Biochemist: The target is an ACT domain-containing protein from the Bacteroidota/Chlorobiota group.

Target sequence: MAKTKRVTYFKTRVEDRPGALLALAQDLKSKELGLIALKGVSQGGHGEILVVAKNADKLREHWNAAGILAEEGTAFLISGTDKTGALVKSLEALKEAGVNIVAIEAVAAGEKFGTVVWVDPADIEKTAQALRVK

Starting binder: SKRRVIEIRFDDDDELFASYRNDDDGSSIVITVDKDGKMKIESESDNATDEFIKRAERLAKIFFEVMKSQ

Backbone model:
């Protein structure tokens, strides 16, 4: 069944150029900063990368020291082994609670799924209640 | 302008799933890396260039190594 938890996300901005994401990946590898999820969007010469780190404190320290921490906040990780029912039920709960989803990353691998949901900061506690997260 | 999206999920079973999409030309690539590091690449359109595929492959390989980091 679905498991939902709060996660800390971090945002950095990158140039929309060849190799920008590769350079980010190589830096994370060199610092041994593991990730749970990554979402990148680029448009009009501008790119943003959102990450959920395995060790949030280490990533925060590194991106602060490098001067590239543009934003930090709370998102929700919804994971499970029944993607046909569990994710939909969670999304329905958010709709019923009146929570607007600002961004979502829904990536499936085999029979497992992992979804990161971003909401308006004002809706974080409402989202936690709707998804039954402590 | 052009909109490009990358989404990467890091699996607890040491598997990686990455989706790379370019909305300008409709090209889309899905890459999976299994627990042994074996890569499988699927193109959802004929618009993906060899250069785009090579960049996506390199990114997936590096992020697979990032996934194993702490």
């Amino acid at each position: 069944m679905a498991k939902t938890k709060r996660v800390t996300y971090f945002k950095t901005r990158v140039e929309d150029r060849p190799g920008a994401l590769l350079a980010l990946a190589q830096d994370l590898k060199s610092k041994e900063l593991g990730l749970i999820a990554l979402k990148g969007v680029s448009q009009g010469g501008h790119g943003e990368i959102l990450v959920v780190a395995k060790n949030a404190d280490k990533l925060r320290e590194h991106w602060n020291a490098a001067g590239i921490l543009a934003e930090e906040g709370t998102a929700f990780l919804i994971s499970g082994t029944d993607k046909t029912g569990a994710l939909v039920k969670s999304l329905e709960a958010l709709k019923e609670a009146g929570v607007n989803i600002v961004a979502i990353e829904a990536v499936a691998a085999g029979e497992k799924f992992g979804t990161v949901v971003w909401v308006d900061p004002a809706d974080i506690e409402k989202t936690a209640q709707a998804l039954r997260v402590k | 302008s052009k909109r490009r999206v990358i989404e990467i999920r890091f699996d607890d079973d040491d598997e990686l799933f990455a989706s790379y999409r370019n909305d300008d030309d409709g090209s889309s690539i899905v890459i999976t890396v299994d627990k042994d590091g074996k890569m499988k690449i699927e193109s959802e359109s004929d618009n993906a260039t060899d250069e785009f595929i090579k960049r996506a492959e390199r990114l997936a390989k590096i992020f697979f190594e990032v996934m194993k980091s702490q």

Structural biologist: All structures and outcomes here are computed predictions, untested by experiment.

Biochemist: The first trial changes the binder's I to S at position 8 and I to Q at position 62. What happens?

Structural biologist: It ranks far worse than the start, and its placement becomes uncertain. I8, on the first strand, pairs backbones with target L38 and rests against it; helical I62 touches target L22 and A25. Polar replacements probably weaken both hydrophobic contacts.

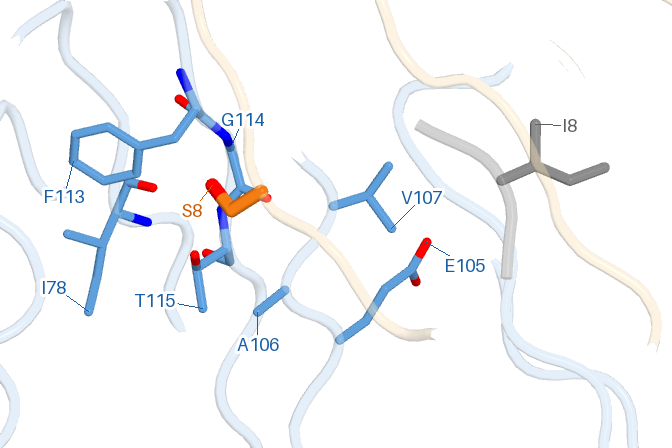
I to S at position 8, overlaid on the earlier pose near target E105 and V107, with old side chains gray, new ones orange and target residues blue. Throughout, dashed lines are the polar contacts of just the one model drawn; the description keeps to bonds found in a majority of the models.

Biochemist: What about R to V at position 3 with S to D at position 69?

Structural biologist: Predicted binding is much weaker, with no reliable pose. Loop residue R3 lies against target V41 and Q43, which short valine may not reach. S69 touches target E32, so aspartate could introduce repulsion.

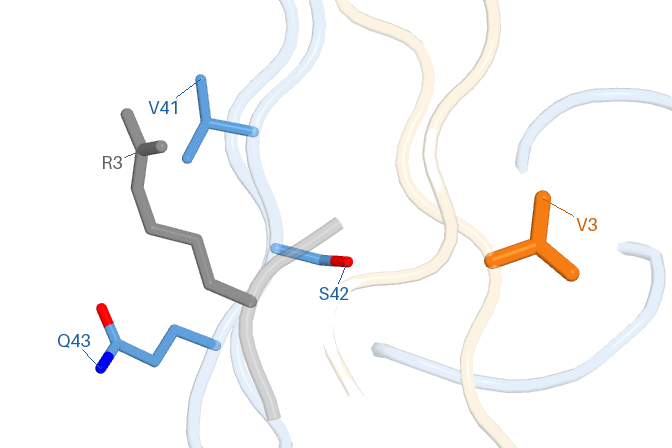
R to V at position 3, overlaid on the earlier pose beside target V41, S42 and Q43.

Biochemist: And D to E at position 13 alone?

Structural biologist: That ranks worse. In its loop, D13 forms a salt bridge with target K112. Glutamate keeps the charge, so the extra length may matter, but the pose is too uncertain to tell.

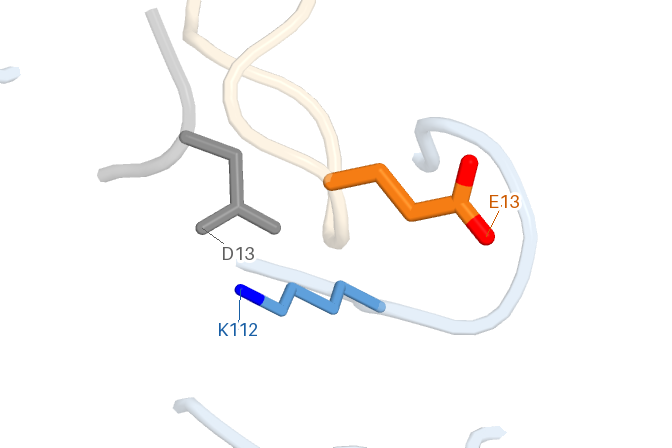
D to E at position 13, overlaid on the earlier pose near target K112.

Biochemist: Next come R to K at position 58 and F to H at position 63.

Structural biologist: The pair ranks much worse and has no dependable placement. Both sit on the helix, R58 against target L22 and F63 among target L21, A25, L35 and L38. Polar histidine seems a poor match for that greasy patch.

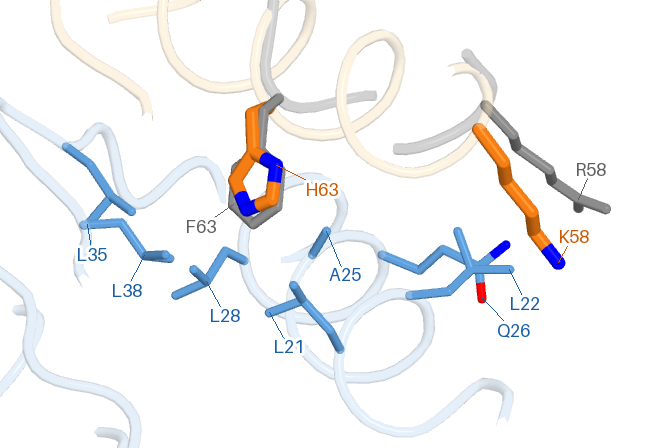
F to H at position 63 and R to K at position 58, overlaid on the earlier pose near target L21, L22 and L38.

Biochemist: How does K to R at position 2 fare?

Structural biologist: It is predicted to bind more weakly, in an uncertain position. K2 only grazes target S42, Q43 and G44, so contacts don't explain this.

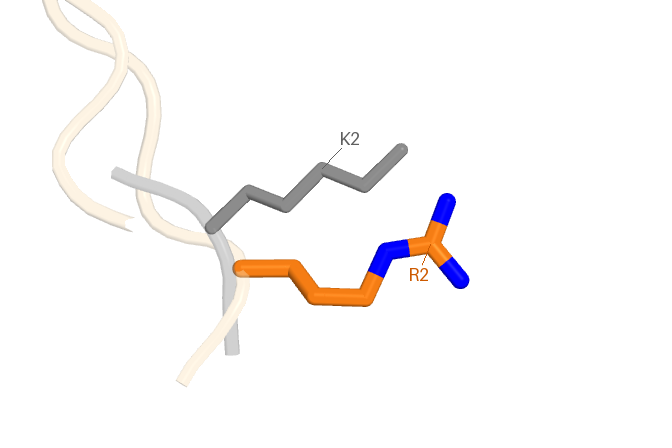
K to R at position 2, with no target residue close enough to draw.

Biochemist: Then V to A at position 5 with F to P at position 17?

Structural biologist: Far worse in rank, with no trustworthy pose. Alanine offers less surface than V5 to target V41. F17, on the second strand, covers target V107, A108 and A109, and proline, lacking a backbone NH, may disrupt that strand.

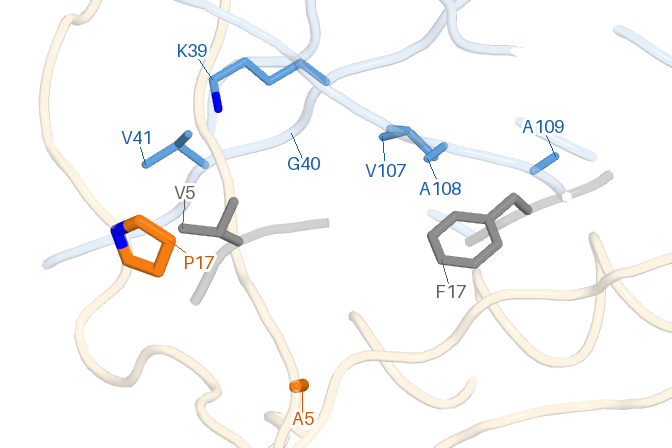
F to P at position 17 and V to A at position 5, overlaid on the earlier pose near target V107 and V41.

Biochemist: What of F to M at position 63 and V to L at position 66?

Structural biologist: Binding is predicted to be much weaker, and the docking is unclear. F63's ring leaves its hydrophobic patch, while a larger residue replaces V66 against target L28 and K29. Both stay nonpolar, so shape may matter.

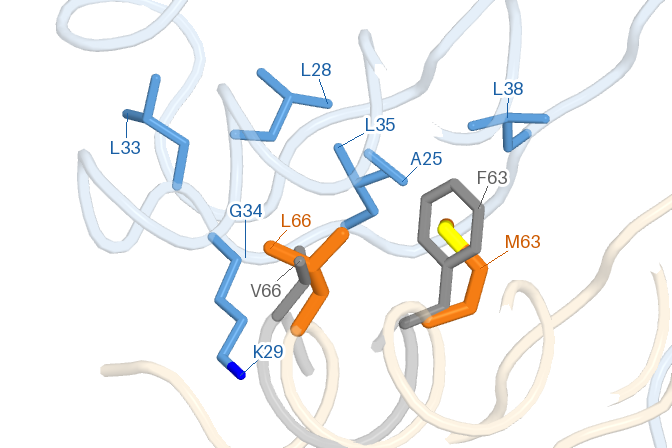
V to L at position 66 and F to M at position 63, near target A25, L28 and L35.

Biochemist: And R to K at position 3 with F to L at position 63?

Structural biologist: This ranks far worse, again without a settled pose. Lysine keeps R3's charge but might fit target V41 and Q43 differently, and leucine may underfill F63's patch. Neither mutation is isolated.

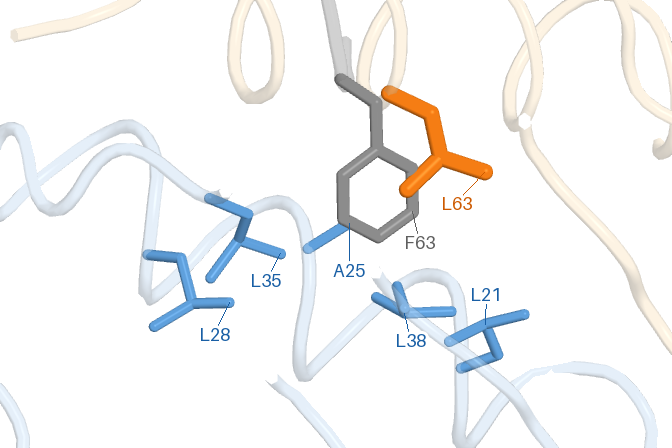
F to L at position 63, near target L21, A25 and L38.

Biochemist: What does S to R at position 1 do?

Structural biologist: It ranks worse and cannot be placed reliably. The terminal serine just brushes target Q43 and G44, which offers no clear explanation.

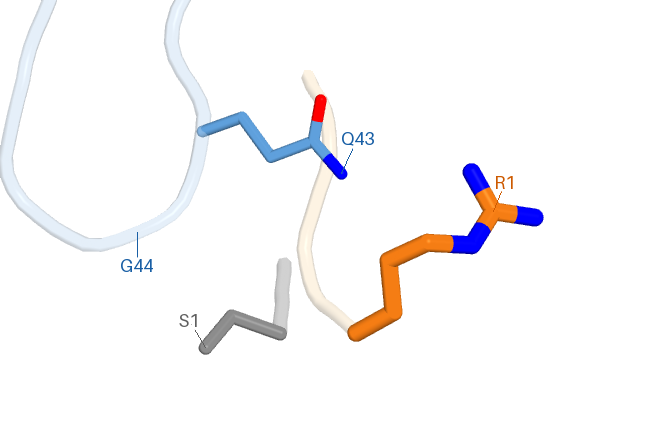
S to R at position 1, beside target Q43 and G44.

Biochemist: Now K to E at position 54 of the binder, with S to I at position 69.

Structural biologist: This is predicted to bind much more tightly and becomes the current lead. Binder position 54, on the helix, makes no lasting target contact either way. I69 keeps serine's contact with target E32 and backbone hydrogen bond to target K54, and adds target G34. Binder V66 gains target A25, and binder M67 gains target L35 and A37, though F63 loses target L21 and E65 retains only its salt bridge to target K29. Isoleucine may seat the helix end better, but either mutation could contribute.

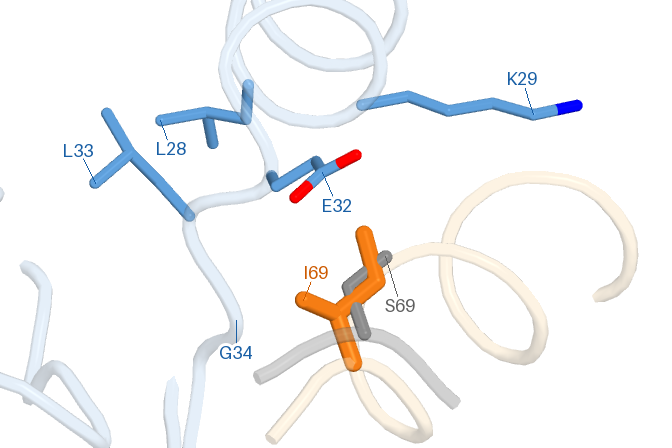
S to I at position 69, near target K29, E32 and G34.

Biochemist: On that lead, what about R to D at position 4 and V to H at position 66?

Structural biologist: It ranks far worse, with its placement in doubt. R4, on the first strand, forms a salt bridge with target D16, which aspartate would repel. Histidine probably fits poorly where V66 nestles among target A25, L28, K29 and L35.

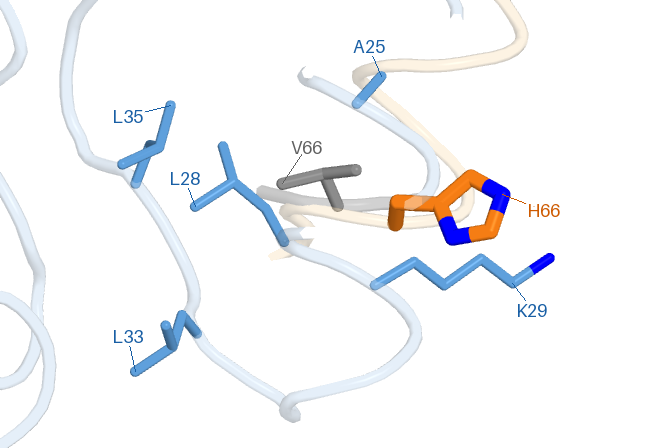
V to H at position 66, overlaid on the earlier pose near target A25, L28 and L35.

Biochemist: And I to K at position 8 with V to F at position 66?

Structural biologist: Predicted binding is far weaker than the lead's, and no pose is convincing. Lysine may bury a charge beside target L38, where I8 sits, and phenylalanine may crowd valine's niche.

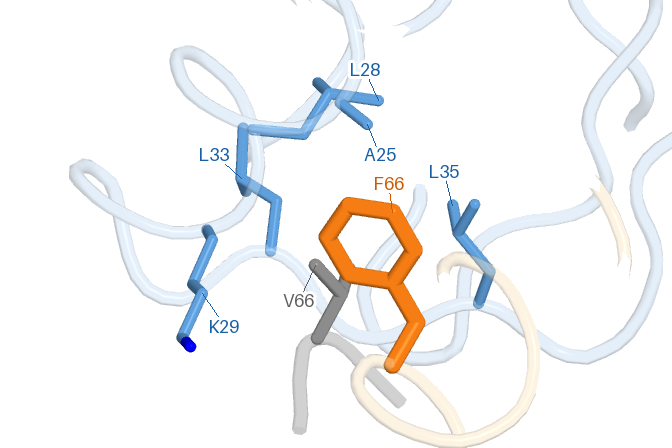
V to F at position 66, near target A25, L28 and L35.

Biochemist: Next, L to F at position 59 and E to D at position 65?

Structural biologist: They rank much worse, leaving the pose unresolved. On the helix, L59 meets target L21 and E65 pairs with target K29. The ring could be too bulky, or aspartate too short.

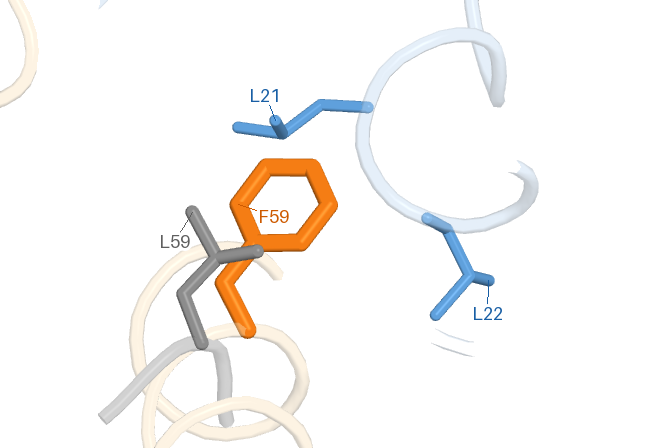
L to F at position 59, beside target L21 and L22.

Biochemist: How about F to L at position 17 alone?

Structural biologist: It ranks far better and takes over as the current lead. Leucine keeps phenylalanine's contacts with target V107 and K112, trading A109 for A108 and F113. Binder R9 also gains a hydrogen bond to target S79. A smaller, branched hydrophobe that still suits a strand apparently fits more snugly here.

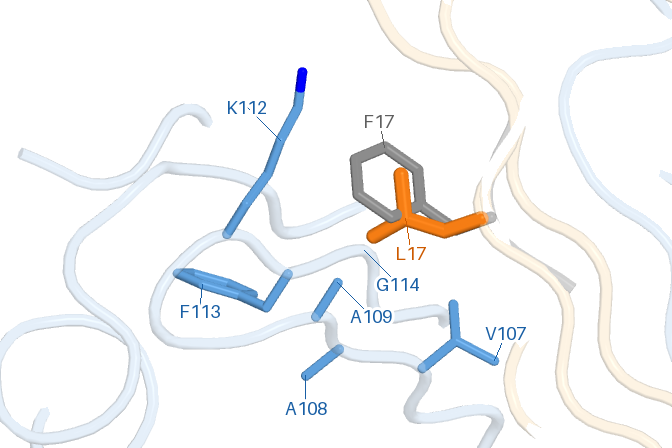
F to L at position 17, near target V107, A108, K112 and F113.

Biochemist: Then R to E at position 3 with I to Y at position 8?

Structural biologist: That is predicted to bind far more weakly than the new lead. E3 gives up R3's contacts with target V41 and Q43, sits near like-charged target D16, and takes over R4's backbone pairing with target S42. Y8 leaves target L38 for G114. Binder F10 and F63 gain contacts, but R4's salt bridge goes, and the strand seems to slip.

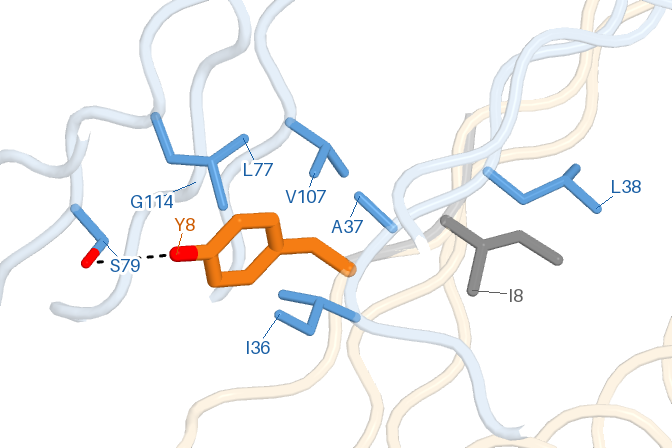
I to Y at position 8, near target L38, S79 and G114.

Biochemist: What about R to M at position 3 and E to Q at position 7?

Structural biologist: The ranking is much worse. Q7 loses E7's salt bridge to target K39, and R4 loses its own to target D16. Binder positions 3, 5 and 7 now pair backbones with target S42, G40 and L38, previously the job of 4, 6 and 8. This suggests a one-residue register shift, which flips the side chains to the opposite face.

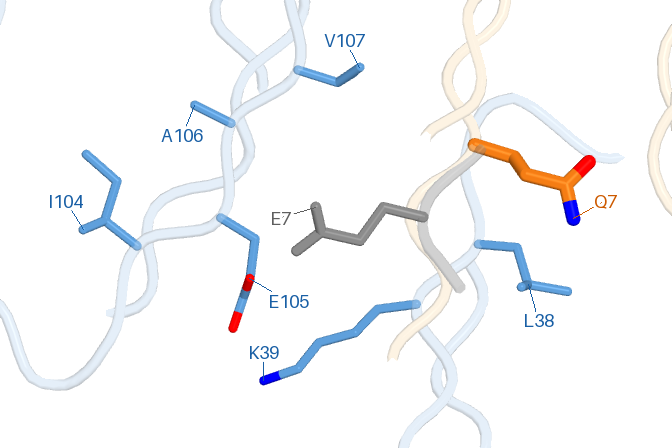
E to Q at position 7, near target L38, K39 and E105.

Biochemist: And E to F at position 7 with R to F at position 9?

Structural biologist: This is predicted to bind more tightly, so both mutations stay. F7 gives up the salt bridge but spreads across target K39, E105, A106, V107, T115 and V116. F9 loses R9's contact with target L77 and hydrogen bond to S79, yet rests against S79 and G114. Binder R21 gains a salt bridge to target E105, and F63 regains target L21. Covering the target's sheet plausibly outweighs the lost polar bonds, though neither ring is tested alone.

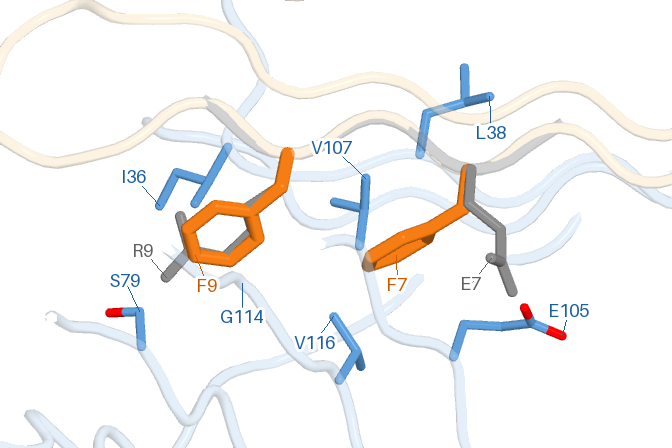
E to F at position 7 and R to F at position 9, near target S79, V107, G114 and V116.

Biochemist: Which design is best overall?

Structural biologist: That one, which ranks far better than the start and has a confidently predicted interface. It carries F7, F9, L17, E54 and I69: SKRRVIFIFFDDDDELLASYRNDDDGSSIVITVDKDGKMKIESESDNATDEFIERAERLAKIFFEVMKIQ

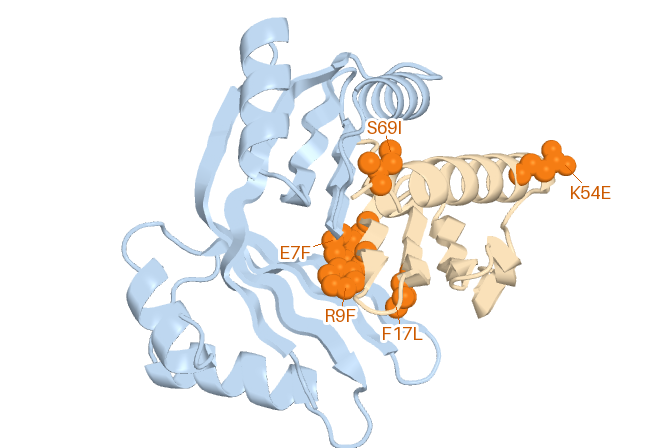
The final complex, target pale blue and binder pale orange, with side chains changed from the start as orange spheres.

Biochemist: So what does this target want from a binder?

Structural biologist: The predictions favor a strand held in register, with binder R4, I6, I8 and F10 pairing with target S42, G40, L38 and I36. They favor aromatic rings at 7 and 9 and leucine at 17 against the target's sheet. The binder's helix presents hydrophobic L59, I62, F63, V66 and M67 to the patch around target L21, A25 and L35, with I69 just beyond. Complementary charges line the edges: binder R4, D13, R21 and E65 meet target D16, K112, E105 and K29.

The predictions argue against acids near target D16, polar residues in the hydrophobic patch, proline at 17, and replacing R3, I8, F63 or V66, although those warnings all come from paired mutations.